Substitutions in a minibinder against hypoxanthine phosphoribosyltransferase

The target was hypoxanthine phosphoribosyltransferase, a purine salvage enzyme, from the Bacteroidota/Chlorobiota group. The site comprised its N-terminal strand, the start of the following helix and a neighbouring, mostly looped stretch near its C-terminus.

Target sequence: MADFIFEKYISKEEIDKRVKEIATNISNDYKDKEPVILLTLKGAIIFGADLMREITIPLKVETIIAKSYGNNIQTSGAVNILQNQVDFKNKDIIIIEDIVDTGLTMKKLLEHLKKEEACSIEICTLLYKPDNIVEKVDIKYCGFSIKPLFVVGYGLDYAEYGRNLKDIYIKIK

Starting binder, 65 residues: SAREVFRATIDDERDEVTLTGDFSYDPDDEDAGDLEADLAAFMEAFPQMMAMMEALKEMRRRARQ

In silico complex, binder last:
């Protein structure tokens, strides 16, 4: 037998409020620019959609997939990057993530975009686990800093389910 | 605001999932509209949580092979 406990951790209302605040900050910071909103799939699809609809300046949307190789915890930090044929040269890029945990995937994505000669690269994440960081990354827009606990909902899944939950739940047990 | 908890048990021998929900609130909260929306969202979450737990049950069964 196995027991599980999930408790509502961050409500839809709290998320909506924070998303609007971040969108206002992005709109102000990029006032005279046309940023590329770079969605990291699949987890950031809901956060990214809600966020971009609150940004009040012209923007472009692109998607990227950056996955740890092999799905095992023992992965040596290898990351596959899959993207459309998009030219990032001289673009002002805002990476949209659902969660930054160890920073390993984000570090590889930053290296990839730097090789593409982007004009600027900033990170926007809904969730951040500062106590789990292995690779230092500078996060310009952070929704919530959280304890290193498992979460599901609002784009984040458990066993491929729960992404469409409106609230974020934390797994206590 | 409401405290919203889902509790689940996977019984591997019976191949069963049990899922219960606990929704509790402060009756002194004057914002009844938010409470109704919270309860509706909690009820909508139930089938999603059940699907999650069924998927976890399947993963546990495969790991025992």

At the outset, the binder's first strand paired with the target's, with binder E4, F6, A8 and I10 making backbone hydrogen bonds to target K8, F6, F4 and A2, respectively. The binder's helix laid M49, M52, M53 and L56 over a largely aromatic surface that included target F4, F6, Y158, Y161 and Y169. All structures and changes in binding described here were computed, not measured. Each variant was made from the best design so far, called the incumbent.

1. For predicted binding to the target, M52→F in the binder's helix was very harmful. The methionine had rested against target F6, V152, Y158 and Y161, and the phenylalanine additionally reached target G162 and L165. However, the binder shifted, and the backbone hydrogen bond with target K8 passed from binder E4 to binder F6. The rigid ring may have been accommodated at the expense of the original strand pairing.

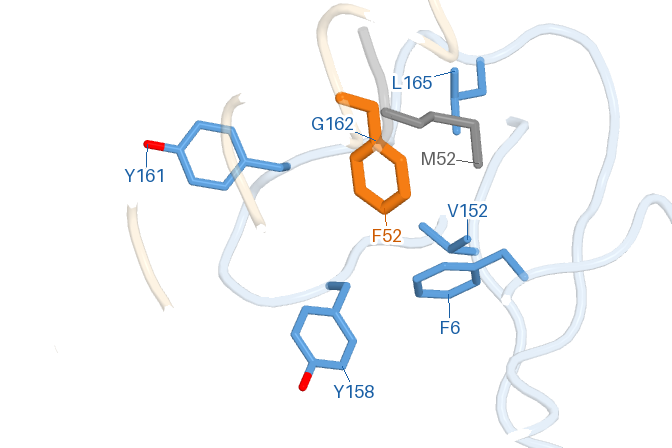
M52→F beside target F6, V152, Y158, Y161, G162 and L165, with the old binder laid onto the new pose, the old side chain gray, the new one orange and target residues blue. The close-ups each come from a single predicted structure, whose polar contacts are dashed; a bond that most other predictions lack is treated as absent in the text.

2. Carrying K57→R, the binder formed a modelled interaction that roughly matched the incumbent's. Neither positively charged side chain made lasting contact with the target from this helix position, and the lysine stayed.

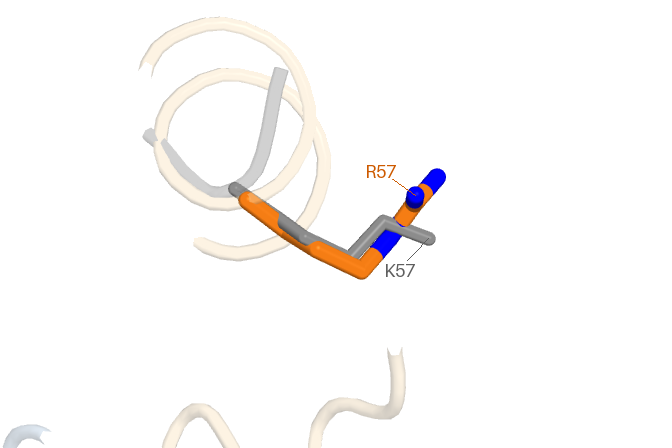
K57→R, with no target residue near enough to be drawn.

3. The next variant combined M52→F + K57→L, and predicted affinity fell far below the incumbent's. Binder position 57 remained out of contact, while F52 again extended to target G162 and L165. The binder moved once more, losing the salt bridge from its R3 to target E7 and the backbone bond from its E4 to target K8. The resemblance to the first variant suggested that the phenylalanine was responsible.

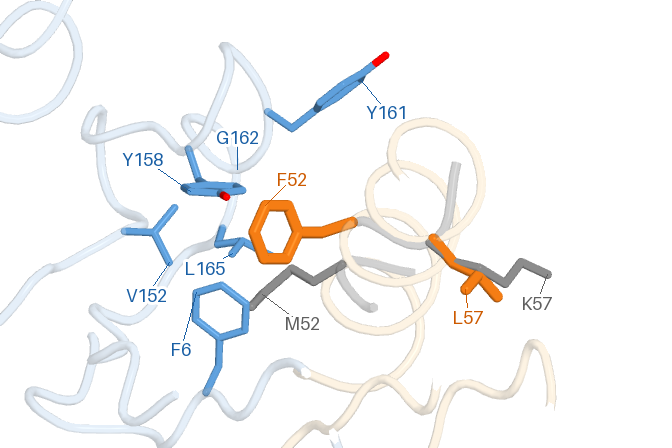
M52→F + K57→L with target F6, Y158, Y161, G162 and L165, the old binder laid onto the new pose.

4. In silico, the M52→V variant's affinity declined sharply relative to the incumbent. The short valine kept its contact with target Y161 but no longer reached target F6, V152 or Y158. It probably left this hydrophobic patch underfilled, and its branched shape is also less suited to a helix. The starting design remained the incumbent.

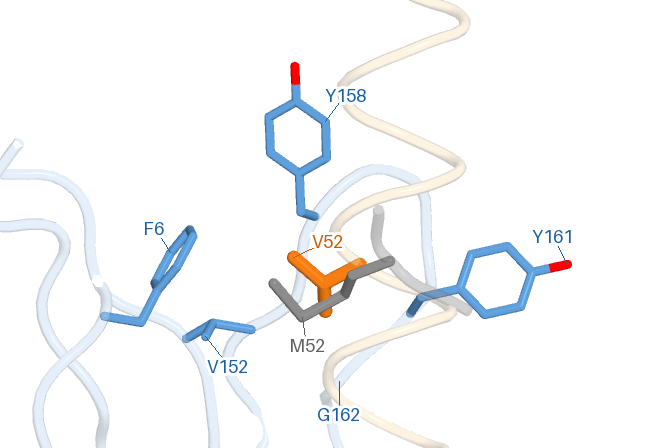
M52→V among target F6, V152, Y158, Y161 and G162.

5. With E4→F + A41→S swapped in, the design ended up a stronger binder by prediction. On the binder's strand, E4 had formed a salt bridge with target K8 but had also sat near the similarly negative target D167. Phenylalanine gave up both charge interactions, kept the backbone bond and packing with target K8, and added contact with target Y169. In the helix, S41 grazed target K166 and D167, where alanine had made no steady contact. Relief of repulsion and added aromatic packing were plausible reasons for the gain, but neither substitution was tested alone. Both were carried forward.

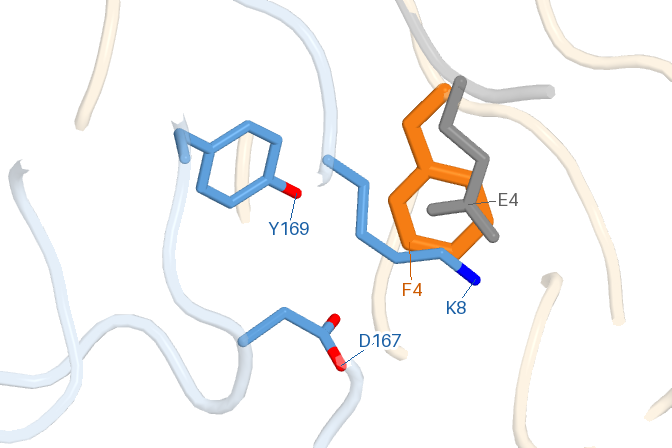
E4→F beside target K8, D167 and Y169.

6. For modelled binding, R60→P was inconsequential. The arginine, late in the binder's helix, had only brushed target M1 and A2, and proline made no steady contact. Strand contacts rearranged, with binder A8 gaining a backbone bond to target D3 and binder I10 losing its bond to target A2. Proline usually disrupts helices, but was perhaps tolerated this near the end. It was not kept.

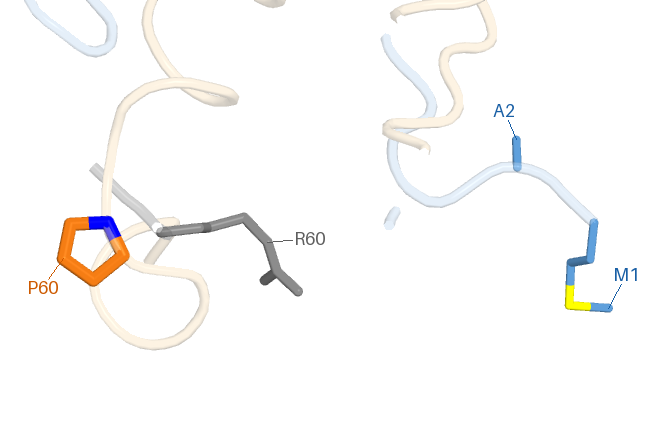
R60→P near target M1 and A2.

7. Carrying F6→T + T9→H on its strand, the binder formed a much weaker predicted interaction than the incumbent. Histidine preserved the contact with target M1 and the hydrogen bond to target D3. Threonine at binder position 6 kept the backbone bond with target F6 but lost the packing against target Y169. Removal of the phenyl ring seemed the likelier cause, although the paired substitutions left that unproven.

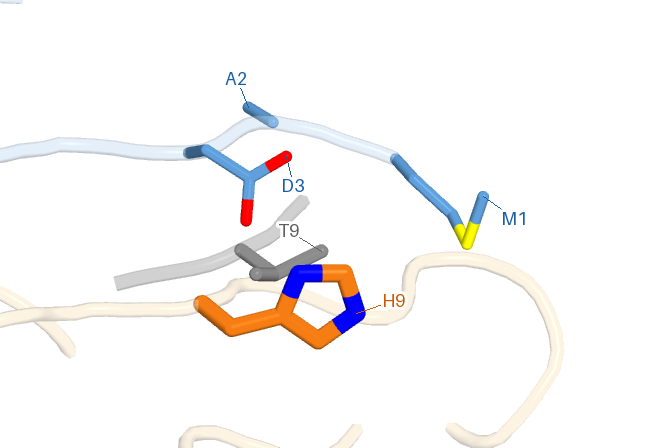
T9→H beside target M1, A2 and D3.

8. The R60→K variant left computed affinity about level with the incumbent's. Lysine lost the arginine's glancing contact with target M1 and A2, and the strand bonds rearranged much as they had with proline. That light touch apparently contributed little, and the incumbent stood.

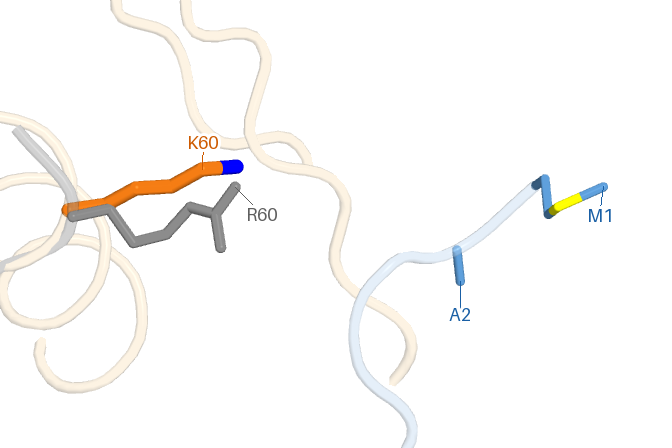
R60→K near target M1 and A2.

9. In silico, the affinity of the S1→L + D11→M variant dropped far below the incumbent's. Binder S1, in the terminal loop, had lightly touched target K8, and binder D11, on the strand, had lain against target M1. Both polar side chains became hydrophobic, and the variant could not be placed reliably on the target. There were therefore no trustworthy new contacts to explain the loss or assign it to either substitution.

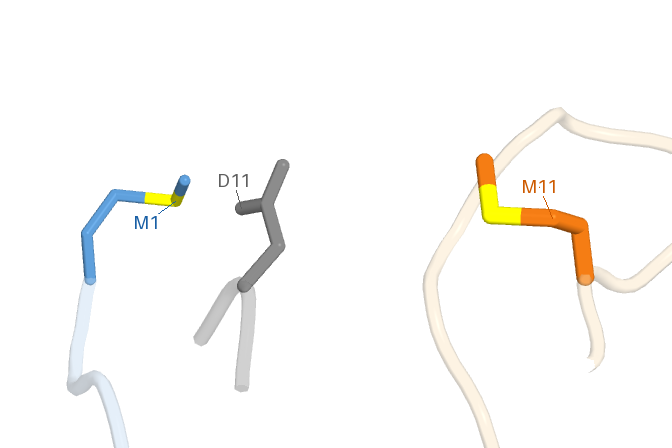
D11→M near target M1, with the variant laid onto the earlier design's pose.

10. With I10→V swapped in, the design was expected to bind much like the incumbent. Valine, a carbon shorter and also well suited to a strand, retained the backbone bond with target A2 and the packing on target F4. The isoleucine stayed.

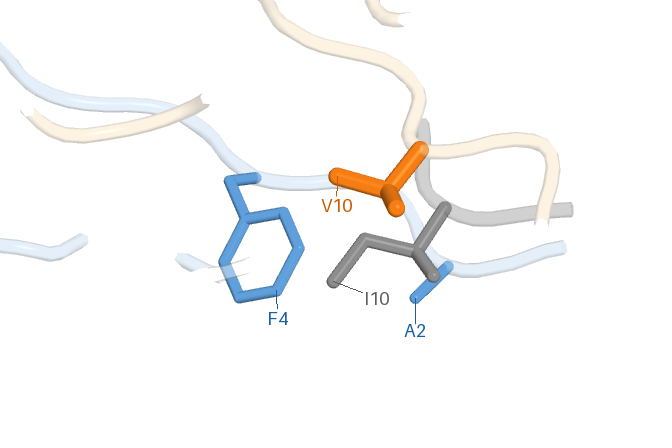
I10→V beside target A2 and F4.

11. For predicted binding, M52→F, now made in the binder carrying E4→F + A41→S, was beneficial. The ring kept the methionine's contacts with target F6, Y158 and Y161 and added target G162 and L165. This time the backbone bond between binder position 4 and target K8 survived. Binder E44 also gained a salt bridge with target K12, while binder Q48 and A51 lost their packing on target L165 and Y161, respectively. The earlier pair of substitutions may have steadied the strand enough for the larger side chain to pay off. This variant became the incumbent.

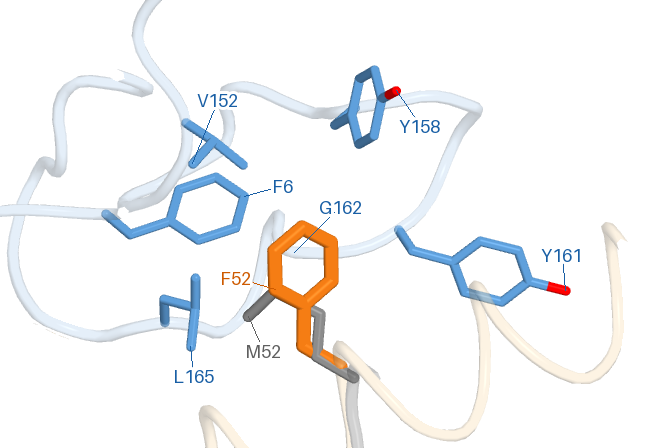
M52→F among target F6, Y158, Y161, G162 and L165, with the old binder laid onto the new pose.

12. Carrying D31→T, the binder formed a computed interaction comparable to the new incumbent's. The substitution removed a negative charge from a binder loop, where neither residue steadily engaged the target. It was not retained.

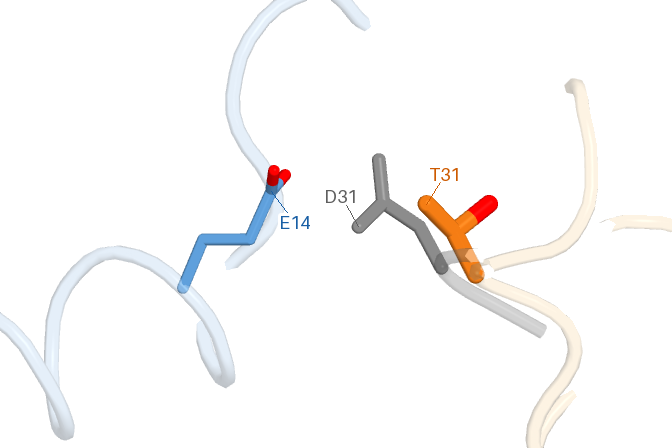
D31→T with target E14.

13. Next came M50→L, and predicted affinity approximately matched the incumbent's. Although its helix neighbour M49 lay in the interface, binder position 50 made no lasting target contact with either hydrophobic side chain. Methionine was kept.

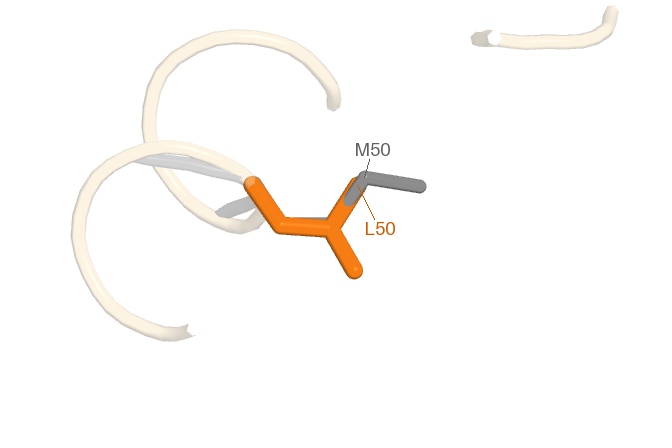
M50→L, with no target residue close enough to show.

14. In silico, the E36→A variant's affinity was on par with the incumbent's. Alanine favors helices, but neither it nor the glutamate held a target contact from this part of the binder's helix, and the incumbent was unchanged.

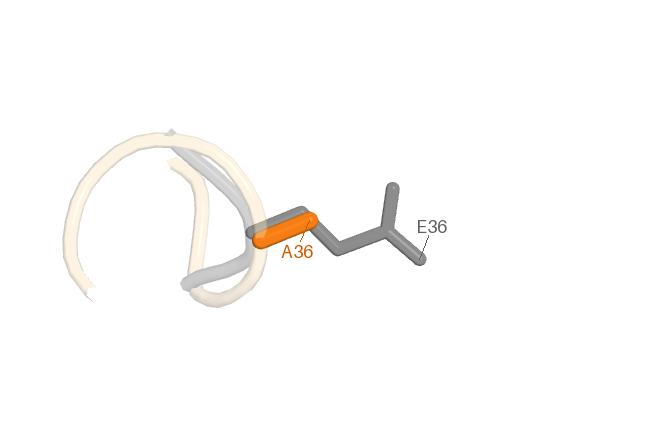
E36→A, with no target residue within drawing range.

15. With R3→Y swapped in, the design ended up a weaker binder in the model. At the start of the binder's strand, arginine had lain against target E7 and formed a salt bridge with it. The uncharged tyrosine made no steady contact, which suggested that this acidic target residue was better served by a long, positive partner. Arginine stayed.

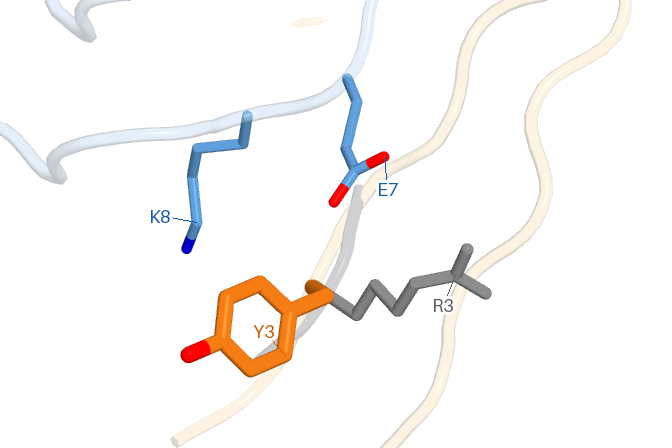
R3→Y near target E7 and K8.

16. For computed binding, A32→P + M59→Q made little difference. Binder position 32, in a loop, had no steady contact before or after. In the helix, M59 had packed against target A159, whereas glutamine hydrogen-bonded to that residue's backbone and leaned on target Y161. The new contacts may simply have offset the old one, and neither substitution was adopted.

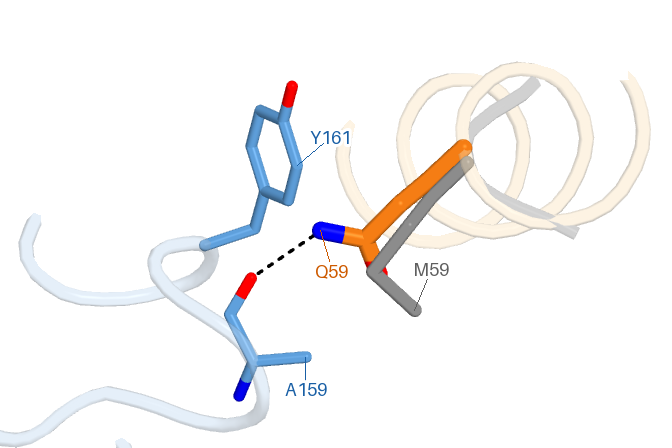
M59→Q beside target A159 and Y161.

17. Carrying R7→Y + M59→Q, the binder formed a predicted interaction about as strong as the incumbent's. On the strand, tyrosine kept the arginine's contact with target I5 and added target A2, while glutamine again met target A159 and Y161. Binder A8 and I10 gained hydrogen bonds to target D3, but the bonds from binder T9 to target D3 and from binder I10 to target A2 disappeared. The exchanges appeared to balance, and the variant was not kept.

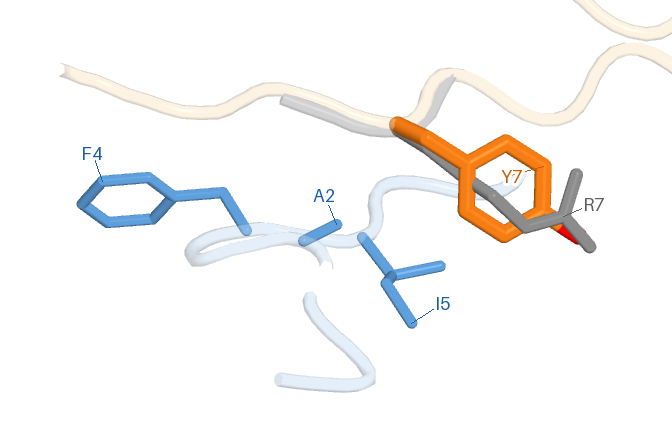
R7→Y beside target A2, F4 and I5.

The best design overall was variant 11, which carried E4→F + A41→S + M52→F. It was predicted to bind better than the starting design, and its interface was modelled with confidence.

Final binder: SARFVFRATIDDERDEVTLTGDFSYDPDDEDAGDLEADLASFMEAFPQMMAFMEALKEMRRRARQ

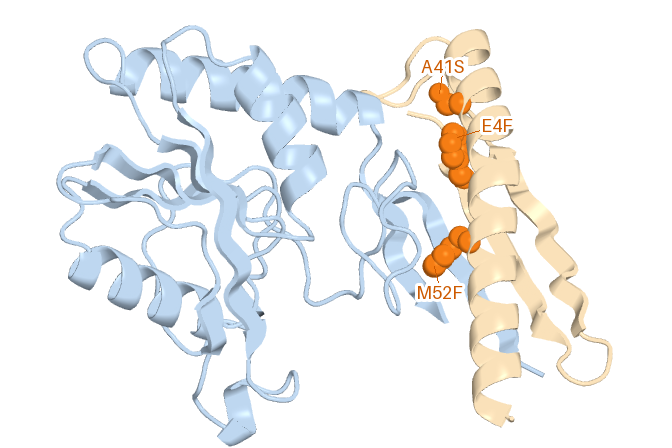
The whole final complex, with the target pale blue, the binder pale orange and the side chains from E4→F + A41→S + M52→F as orange spheres.

Against this target, the predictions favored a binder strand that paired with the target's N-terminal strand through the backbones of binder positions 4, 6, 8 and 10. Along it, they favored arginine at 3 opposite target E7 and accepted either isoleucine or valine at 10 against target F4. The best design also had phenylalanine at 4, packing on target K8 without placing a negative charge near target D167, and phenylalanine at 6 against target Y169, although both positions were tested only in paired substitutions.

On the binder's helix, the favored arrangement set hydrophobic residues at 49, 52, 53 and 56 over the target's aromatic surface, with polar S41 reaching target K12 and acidic E44 bridging target K12 and K166. Position 52 called for a large side chain, but phenylalanine surpassed methionine only once E4→F + A41→S was present. Substitutions at binder positions 31, 32, 36, 50, 57 and 60 offered no predicted gain. The predictions argued against shortening residue 52 or losing the salt bridge at 3 and, less specifically, against removing the ring at 6 or making 1 and 11 hydrophobic together. They favored extra bulk at the helix's main contact only when the strand pairing held.